# Reshaping a minibinder interface, one substitution at a time

The starting design was a 63-residue helical minibinder, modelled against a zinc- or iron-chelating domain-containing protein.

Target sequence, possibly a single domain of the protein: MPDLTEKQAKELAEVKAMVETKREKLGVKYDRYISRVVAVLRANNAAFETMTDEEIVELVRLVDVIGEESRGIMKKLGEYCMHCGWCCSQTNKIVVTKEDTERISRALKQKTEDLFIFDGQEWSMKKMRPCLWWNPKNGHCTIYNIRPQVCRLWPIAVNEIGQKMVHSVSQCSYAVMVLASKVIRYLQAPALK

Starting binder sequence: SQYEREFERLLEKFPDRNDPRVRELERRLERAKREGGSEEEFFVLLMMFMFALMKQDGWRVDQ

Computed backbone of the complex, before any changes:
């Protein structure tokens, strides 16, 4: 039975190696994230009713490490952030651009040094866990419309080789939704539709 | 229960809350509240509401 060409087998092996590297780096946090994505997929798409849990997990892990496709999904999903506040309250460090510091400091009429730290190479937020602008009463960012560039890109991060990936944070419903949507889109790939 | 603010925000955004799919999800939510559903059950319900809203807004996740 013919399976894969040699080129296809090599490409698949490379993707599988990327998956194993990510699983090793993140450990059980990654498994928890993938498990939530699987549960959401099963609940929302009949195509997964005939797949085993192991098959869905494998598919989700493979799709997770494939870059670039997330950008189109992100544009459609950008207004569905649930404002749960996890990234605002739990992130240890947020690196910002110099332009972010100038824009925010000017808008708030506060000194840049009161809000941000420069360590000689990069700017970052001075207060985290929680962020100064996270309102715990309602979960909202009080400067949402002028928030730093990295916060506008959340849940997208850039990996070591420059690919845009989804942050593997099970607590962020937005990150779960983005990966789930990416998986559904891959099942609808041009070869079949 | 978990995610109560998120459910309120989502429900207010629906163009058509009489959609049978949305009514079924509301029924499941009320059942889960009454019976003391787990955090995971509420998380999945929240995601189901979100996908339903996206569909009413004309965004096809399965495109």
């Amino acid at each position: 039975m013919p399976d894969l060409t040699e080129k296809q087998a090599k490409e698949l092996a490379e993707v599988k190696a990327m998956v194993e590297t990510k699983r090793e780096k993140l450990g059980v946090k990654y498994d928890r994230y993938i498990s939530r994505v699987v549960a959401v997929l099963r609940a929302n798409n009949a195509a997964f009713e005939t797949m085993t849990d192991e098959e869905i997990v494998e598919l989700v892990r493979l799709v997770d490490v494939i870059g670039e496709e997330s950008r189109g999904i992100m544009k459609k999903l950008g207004e569905y952030c649930m404002h749960c506040g996890w990234c605002c309250s739990q992130t240890n460090k947020i690196v910002v651009t110099k332009e972010d510091t100038e824009r925010i400091s000017r808008a708030l009429k506060q000194k840049t040094e009161d809000l941000f730290i420069f360590d000689g190479q990069e700017w970052s937020m001075k207060k985290m866990r929680p962020c100064l602008w996270w309102n715990p009463k309602n979960g909202h960012c009080t400067i949402y419309n002028i928030r730093p560039q990295v916060c506008r890109l959340w849940p997208i991060a850039v990996n070591e080789i420059g690919q845009k990936m989804v942050h593997s944070v099970s607590q962020c419903s937005y990150a779960v939704m983005v990966l789930a949507s990416k998986v559904i889109r891959y099942l609808q790939a041009p070869a079949l539709k | 229960s978990q995610y109560e603010r998120e459910f309120e925000r989502l429900l207010e955004k629906f163009p058509d809350r009489n959609d049978p799919r949305v009514r079924e999800l509301e029924r499941r939510l009320e059942r889960a509240k009454r019976e003391g559903g787990s955090e995971e059950e509420f998380f999945v319900l929240l995601m189901m509401f979100m996908f339903a809203l996206m569909k009413q807004d004309g965004w096809r996740v399965d495109q």

The binder's third helix laid F43, M47 and F51 across a largely nonpolar target surface that included V40, V176 and M177. At one end of that helix, E39 and E40 paired with target R36, and at the other, L53, M54 and D57 met target Y80. The first helix reached the target loops bearing M82 and N138.

All structures and binding outcomes here came from computational prediction, and none was measured in a laboratory. Each mutant was made from, and compared with, the best design so far, called the incumbent.

## 1. V22→A

V22, in the binder's second helix, had no consistent contact with the target. The predicted binding verdict on V22→A was that it greatly worsened the design.

The mutant could not be placed reliably on the target. Interface contacts did not explain this, although valine may have helped hold the binder's own helices together.

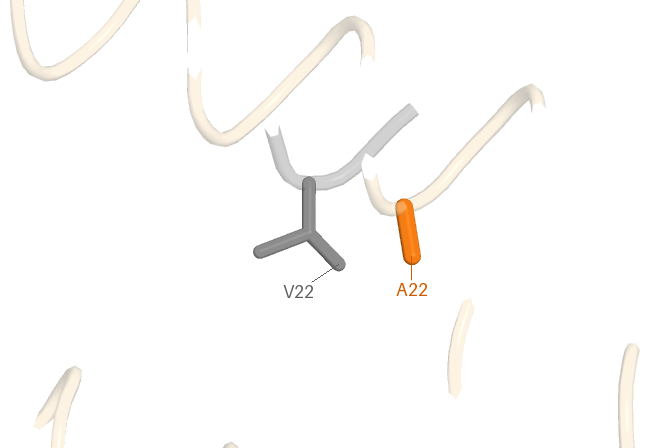
Binder V22→A, with the old side chain in gray and the new one in orange; target residues, blue in close-ups, are too distant to appear here. Throughout, dashed lines are the polar contacts of just the one model drawn; the description keeps to bonds found in a majority of the models.

## 2. L46→A

L46, in the binder's third helix, rested against target M82. L46→A was evaluated for its effect on binding, and the computed call was strongly unfavorable.

No dependable arrangement of the complex emerged. Alanine lacks most of leucine's nonpolar bulk, so it probably left a hollow beside the methionine.

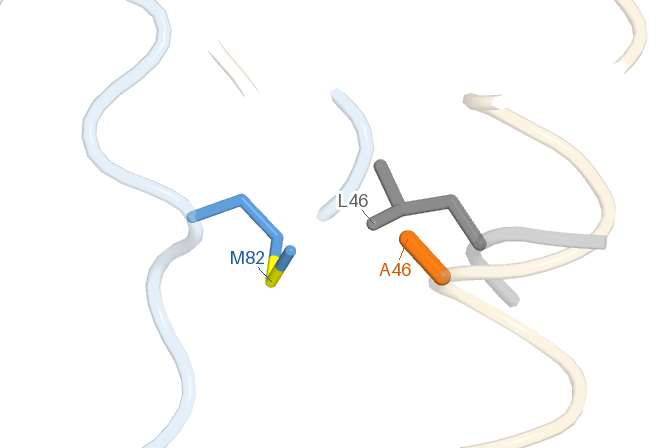
Binder L46→A beside target M82.

## 3. M47→V

Binder M47 lay midway along the third helix, touching target V40, S173, V176 and M177. The M47→V variant was predicted to bind the target far better, and it became the incumbent.

Valine kept all those partners except V176. Nearby, binder F43 gained target C172, binder V44 gained target V40, and binder L46 gained target S173, while binder V61 left target I184. The shorter side chain plausibly let the helix settle closer and brought its neighbors into play.

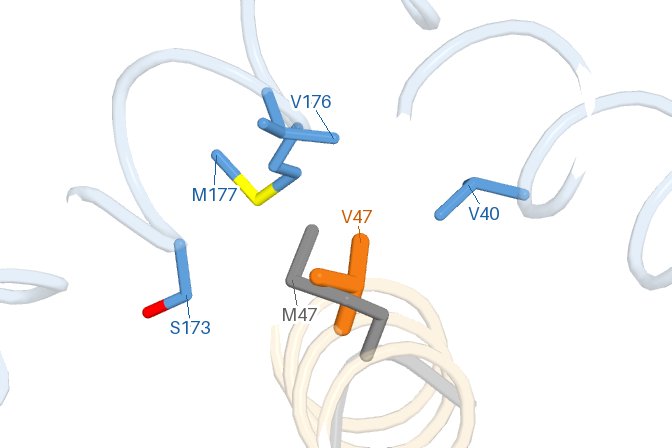
Binder M47→V among target V40, S173, V176 and M177.

## 4. F43→R

The ring of binder F43 lay against target R36, C172, S173 and V176. In modelled binding, the F43→R variant was severely impaired.

Its position on the target became uncertain. Arginine removed the ring and would have put a positive charge near target R36, and either change could have hurt.

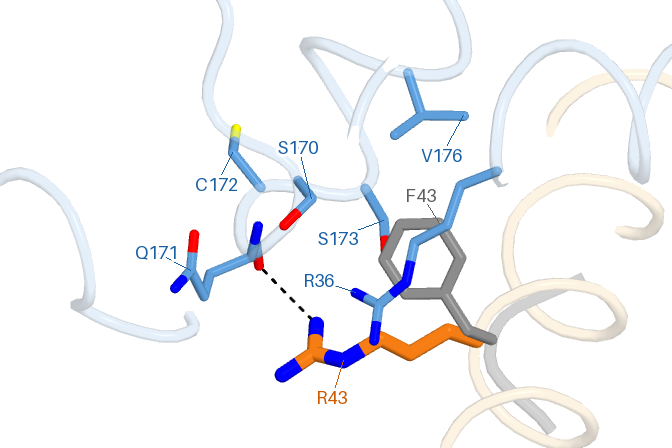
Binder F43→R with target R36, C172, S173 and V176 among the surrounding residues.

## 5. F43→L

Leucine replaced the same binder phenylalanine, which spanned target R36, C172, S173 and V176. The verdict on F43→L was a sharp fall in predicted binding.

Again, no convincing complex formed in the model. Leucine is nonpolar and uncharged, so charge repulsion could not explain both results at this position. The site seemed to need the size or flat face of the ring.

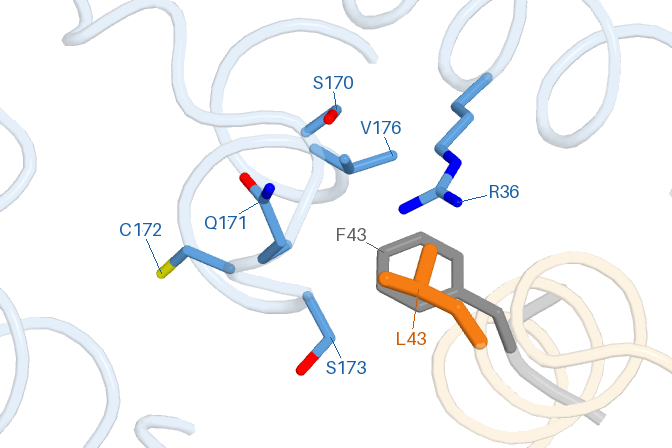
Binder F43→L facing target R36, V176 and the stretch from S170 to S173.

## 6. M48→E

In the incumbent, binder M48 touched target A43 and N44. When M48→E was evaluated for binding, the computed call was neutral, and methionine stayed.

Glutamate still met target A43 but no longer N44. Tolerance of a charge suggested a position on the rim of the interface, where a carboxylate could remain in water.

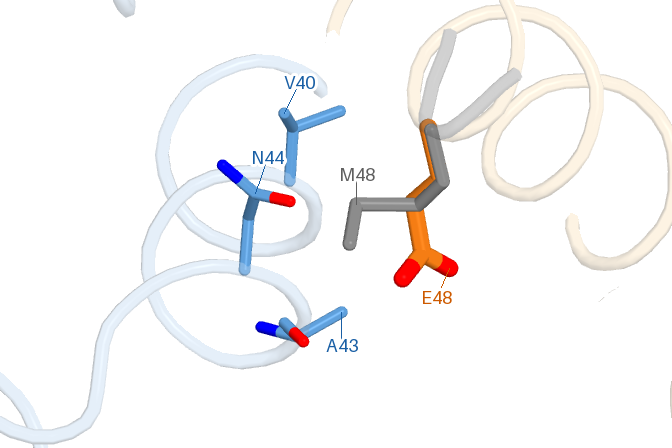
Binder M48→E near target V40, A43 and N44.

## 7. V61→P

V61, in the binder's C-terminal loop, leaned on target R185 in the incumbent. The V61→P variant was expected to bind about as well and was not adopted.

Proline touched target I184 instead, and binder D57 formed a salt bridge with target K76. The tail apparently had several comparable ways to rest on the surface.

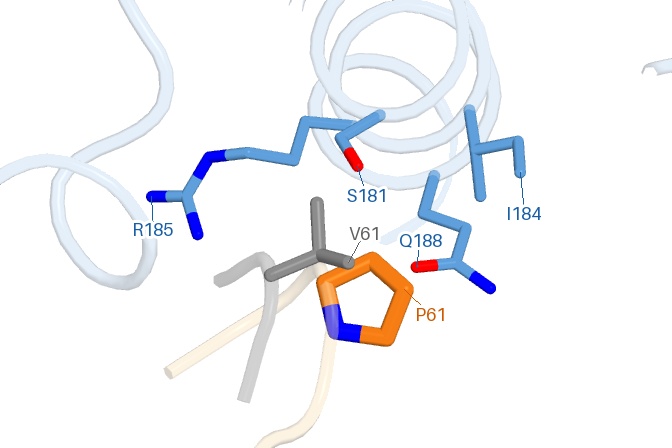
Binder V61→P alongside target S181, I184, R185 and Q188.

## 8. M54→A

Binder M54, late in the third helix, contacted target Y80 and M177. Binding-wise, the M54→A variant was predicted to be improved, and it became the incumbent, carrying V47 and A54.

Alanine stayed against target Y80, and its backbone now formed a hydrogen bond with that tyrosine. Binder E39 gained a salt bridge to target R32, while binder R9 and K13 lost hydrogen bonds to the target backbone and binder L46 left target S173. A small side chain likely gave the tyrosine room to approach the helix.

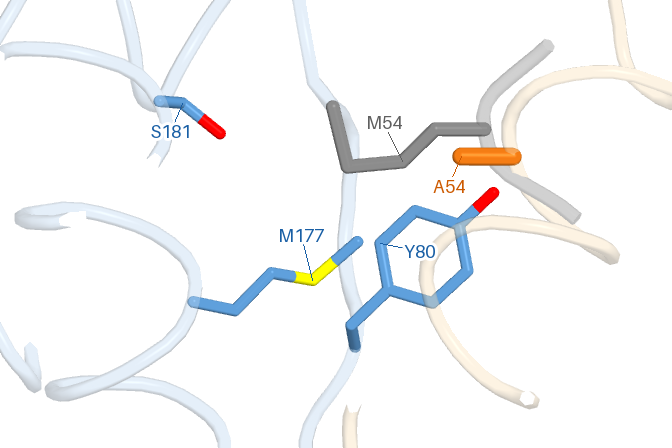
Binder M54→A with target Y80, M177 and S181.

## 9. A54→L

Binder A54 met target Y80 through both close contact and a backbone hydrogen bond. For A54→L, the computed binding verdict was much worse, so alanine remained.

Leucine still touched the tyrosine, but the hydrogen bond vanished. Added contacts from binder L46 to target S173 and from binder F51 to target S181 did not compensate. Both methionine and leucine lacked that bond, supporting the idea that bulk here kept the tyrosine from the backbone.

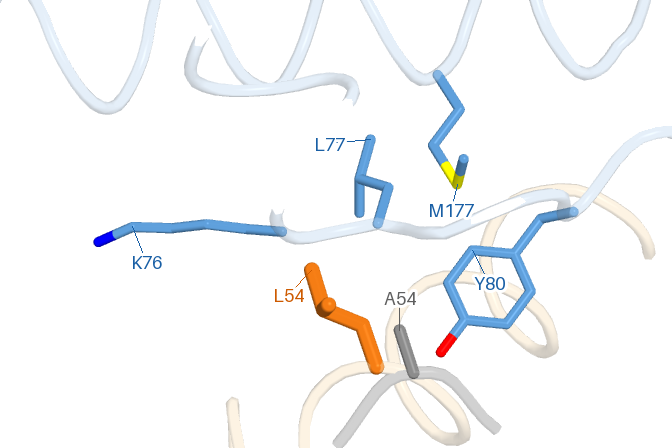
Binder A54→L with target K76, L77, Y80 and M177.

## 10. V47→M

Binder V47 touched target V40, S173 and M177, and this substitution restored the starting residue. V47→M was assessed for binding, and the prediction was strongly unfavorable.

Methionine regained target V176, but binder F43 lost target C172, and binder V44 lost target A39 and V40. This largely mirrored the third mutant, now with A54 present. The longer side chain seemed to gain its own contact at its neighbors' expense.

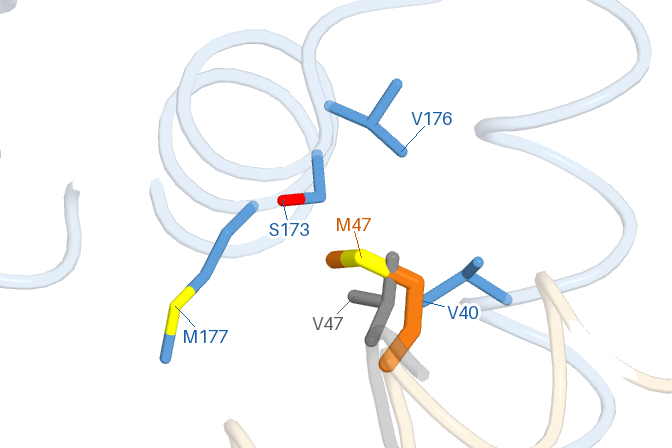
Binder V47→M amid target V40, S173, V176 and M177.

## 11. V44→F

Binder V44, in the third helix, sat against target A39 and V40. The V44→F variant was modelled to bind the target worse.

Phenylalanine kept both partners and added target A43, and several contacts appeared elsewhere. However, binder E39 lost its salt bridge with target R36. The ring may have nudged the start of the helix out of its preferred seat.

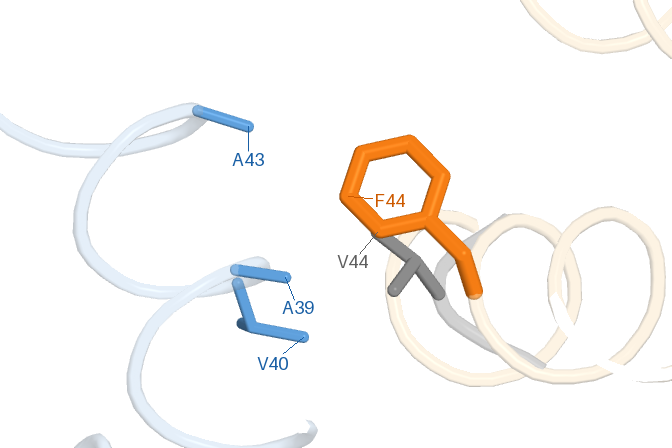
Binder V44→F opposite target A39, V40 and A43.

## 12. F43→D

Aspartate took the place of the binder ring that contacted target R36, C172, S173 and V176. In predicted binding, the F43→D variant was heavily impaired.

No trustworthy placement was found. An acid might in principle have paired with target R36, but positive, nonpolar and negative replacements had all fared badly. Loss of the ring was the likeliest common cause.

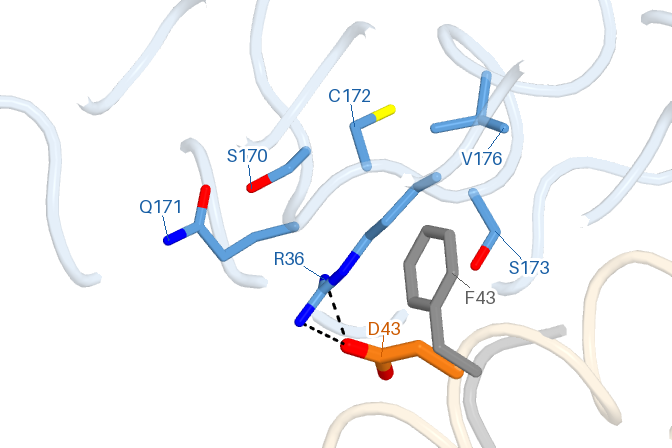
Binder F43→D near target residues including R36, C172, S173 and V176.

## 13. L46→H

Binder L46 had target M82 as its partner in the incumbent. The modelled verdict on L46→H was that binding worsened.

Histidine retained that contact and added a hydrogen bond to target S173. Partly burying a polar ring costs interactions with water, and the new bond may not have repaid that cost.

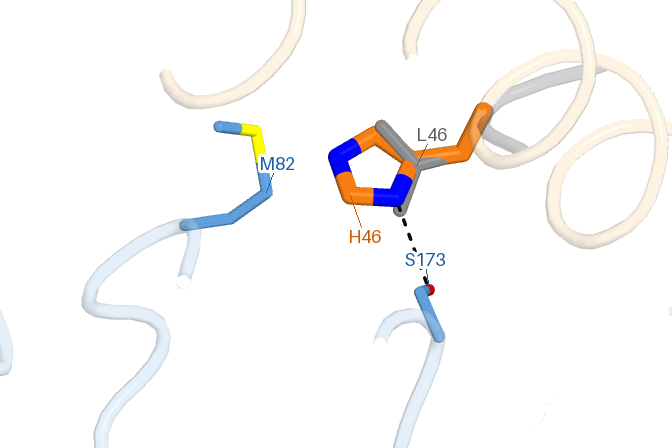
Binder L46→H with target M82 and S173.

## 14. L46→Y

Tyrosine replaced the same binder leucine next to target M82. L46→Y was evaluated for binding, and the computed call was unfavorable.

Tyrosine touched target M82 and S173 and hydrogen-bonded to the backbone of target Y80, but the binder shifted. In its first helix, Y3 took over from L10 against target M82, E6 engaged target H83, and R5 and R9 lost bonds to the backbone of target K137 and N138. Together, the variants here suggested a space suited to leucine, with alanine too small and the rings too bulky or polar.

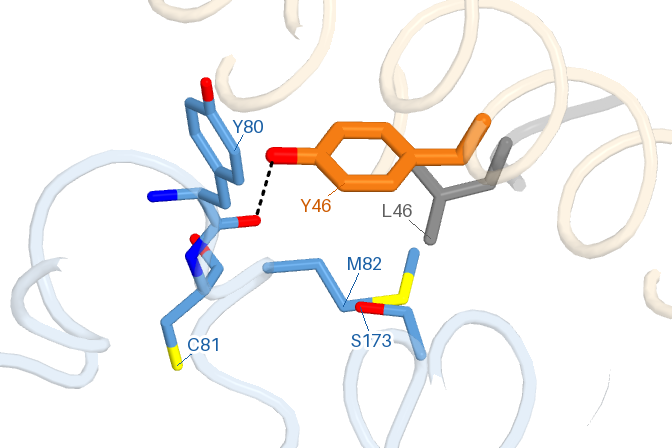
Binder L46→Y among target Y80, C81, M82 and S173.

## 15. R5→K

R5, in the binder's first helix, hydrogen-bonded to the backbone of target K137 and N138 and lay against the latter. The R5→K variant was predicted to bind about as well, leaving the incumbent in place.

Lysine only grazed target K137, while binder R9 gained a hydrogen bond to the backbone of target M82. Either the arginine's bonds contributed little or the new one offset their loss.

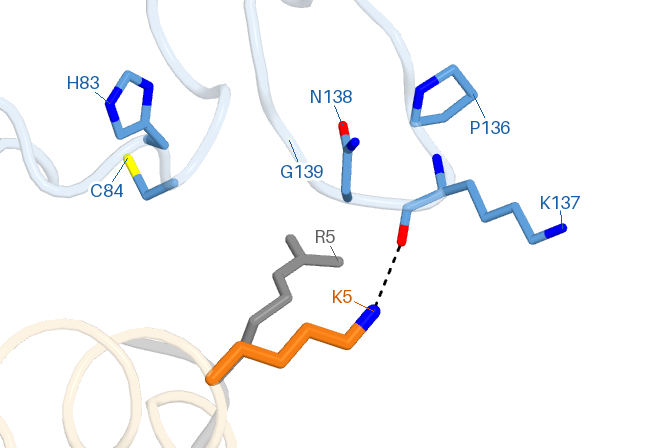
Binder R5→K near target H83, C84 and the loop from P136 to G139.

## 16. F51→W

Binder F51, in the third helix, covered target V40, N44, M177 and A180. As for binding, the F51→W variant was computed to be impaired.

Tryptophan kept those partners and extended to target S181 and I184, but binder D57 now lay close to the similarly charged target E79. The larger ring may have altered how the end of the helix sat, offsetting its broader coverage.

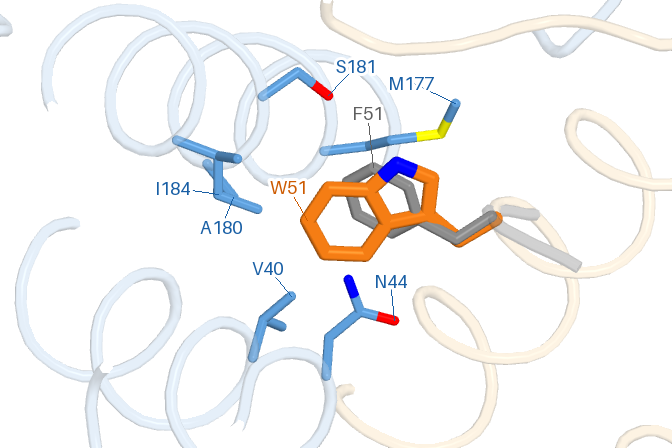
Binder F51→W with target V40, N44, M177, A180, S181 and I184.

## 17. W59→F

W59, in the binder's terminal loop, rested on target L77. The verdict on W59→F was that predicted binding held steady, and tryptophan was retained.

Phenylalanine touched target K76 as well as L77. The smaller aromatic ring appeared sufficient for this patch.

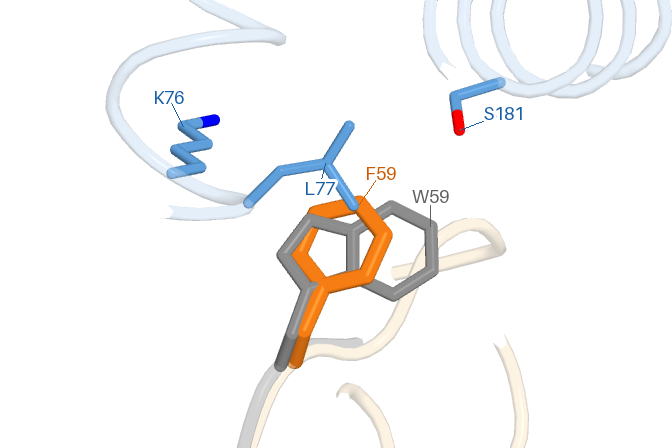
Binder W59→F beside target K76, L77 and S181.

## 18. D57→N

D57, at the end of the binder's third helix, hydrogen-bonded to target Y80. D57→N was evaluated for its effect on binding, and the prediction was favorable, making this mutant the incumbent.

Asparagine kept the same bond, so the contacts alone did not explain the gain. The aspartate had lain near target E79 in the starting design and the F51→W mutant, and removing its charge may have eased a repulsion.

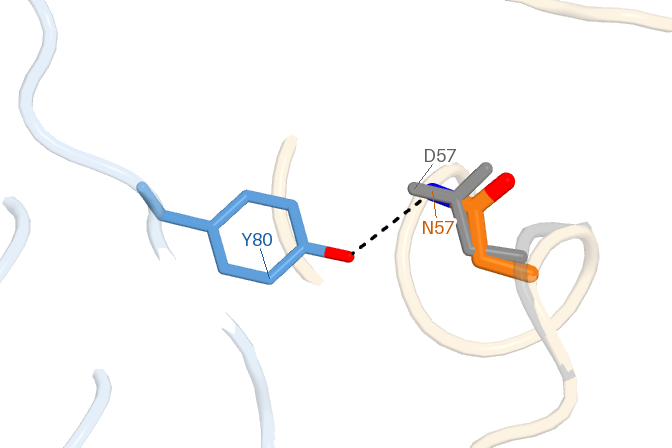
Binder D57→N next to target Y80.

## What this target wants from a binder

The best design combined M47→V + M54→A + D57→N. It had a confidently modelled interface and was predicted to bind far better than the starting design.

Final binder sequence: SQYEREFERLLEKFPDRNDPRVRELERRLERAKREGGSEEEFFVLLVMFMFALAKQNGWRVDQ

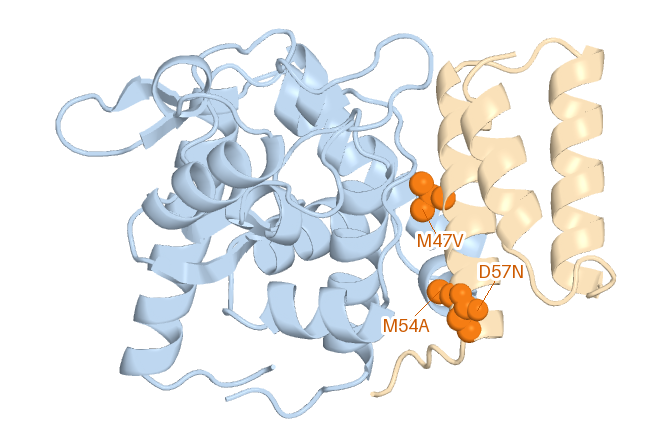
The final complex, with the target in pale blue, the binder in pale orange, and the substituted side chains V47, A54 and N57 as orange spheres.

The predictions favored a third helix with closely fitted nonpolar side chains: phenylalanine at 43 against target R36 and V176, leucine at 46 against target M82, and compact valine at 47 against target V40 and M177. They also preferred valine to phenylalanine at binder position 44, and phenylalanine to tryptophan at 51. Around target Y80, they favored a small residue at 54 that left the binder backbone accessible, and a neutral hydrogen-bonding side chain at 57.

Binder E39 and E40 paired with target R32 and R36 in the final model, though neither was substituted to test its importance. Binder positions 5, 48, 59 and 61 each tolerated the one alternative tried.

The predictions argued against removing the ring at 43, trimming L46 or the noncontacting V22 to alanine, placing polar rings at 46, and adding bulk at 44, 47, 51 or 54. Larger residues often touched more of the target yet lowered predicted binding, so the favored side chains appeared to be those that let the whole helix sit well.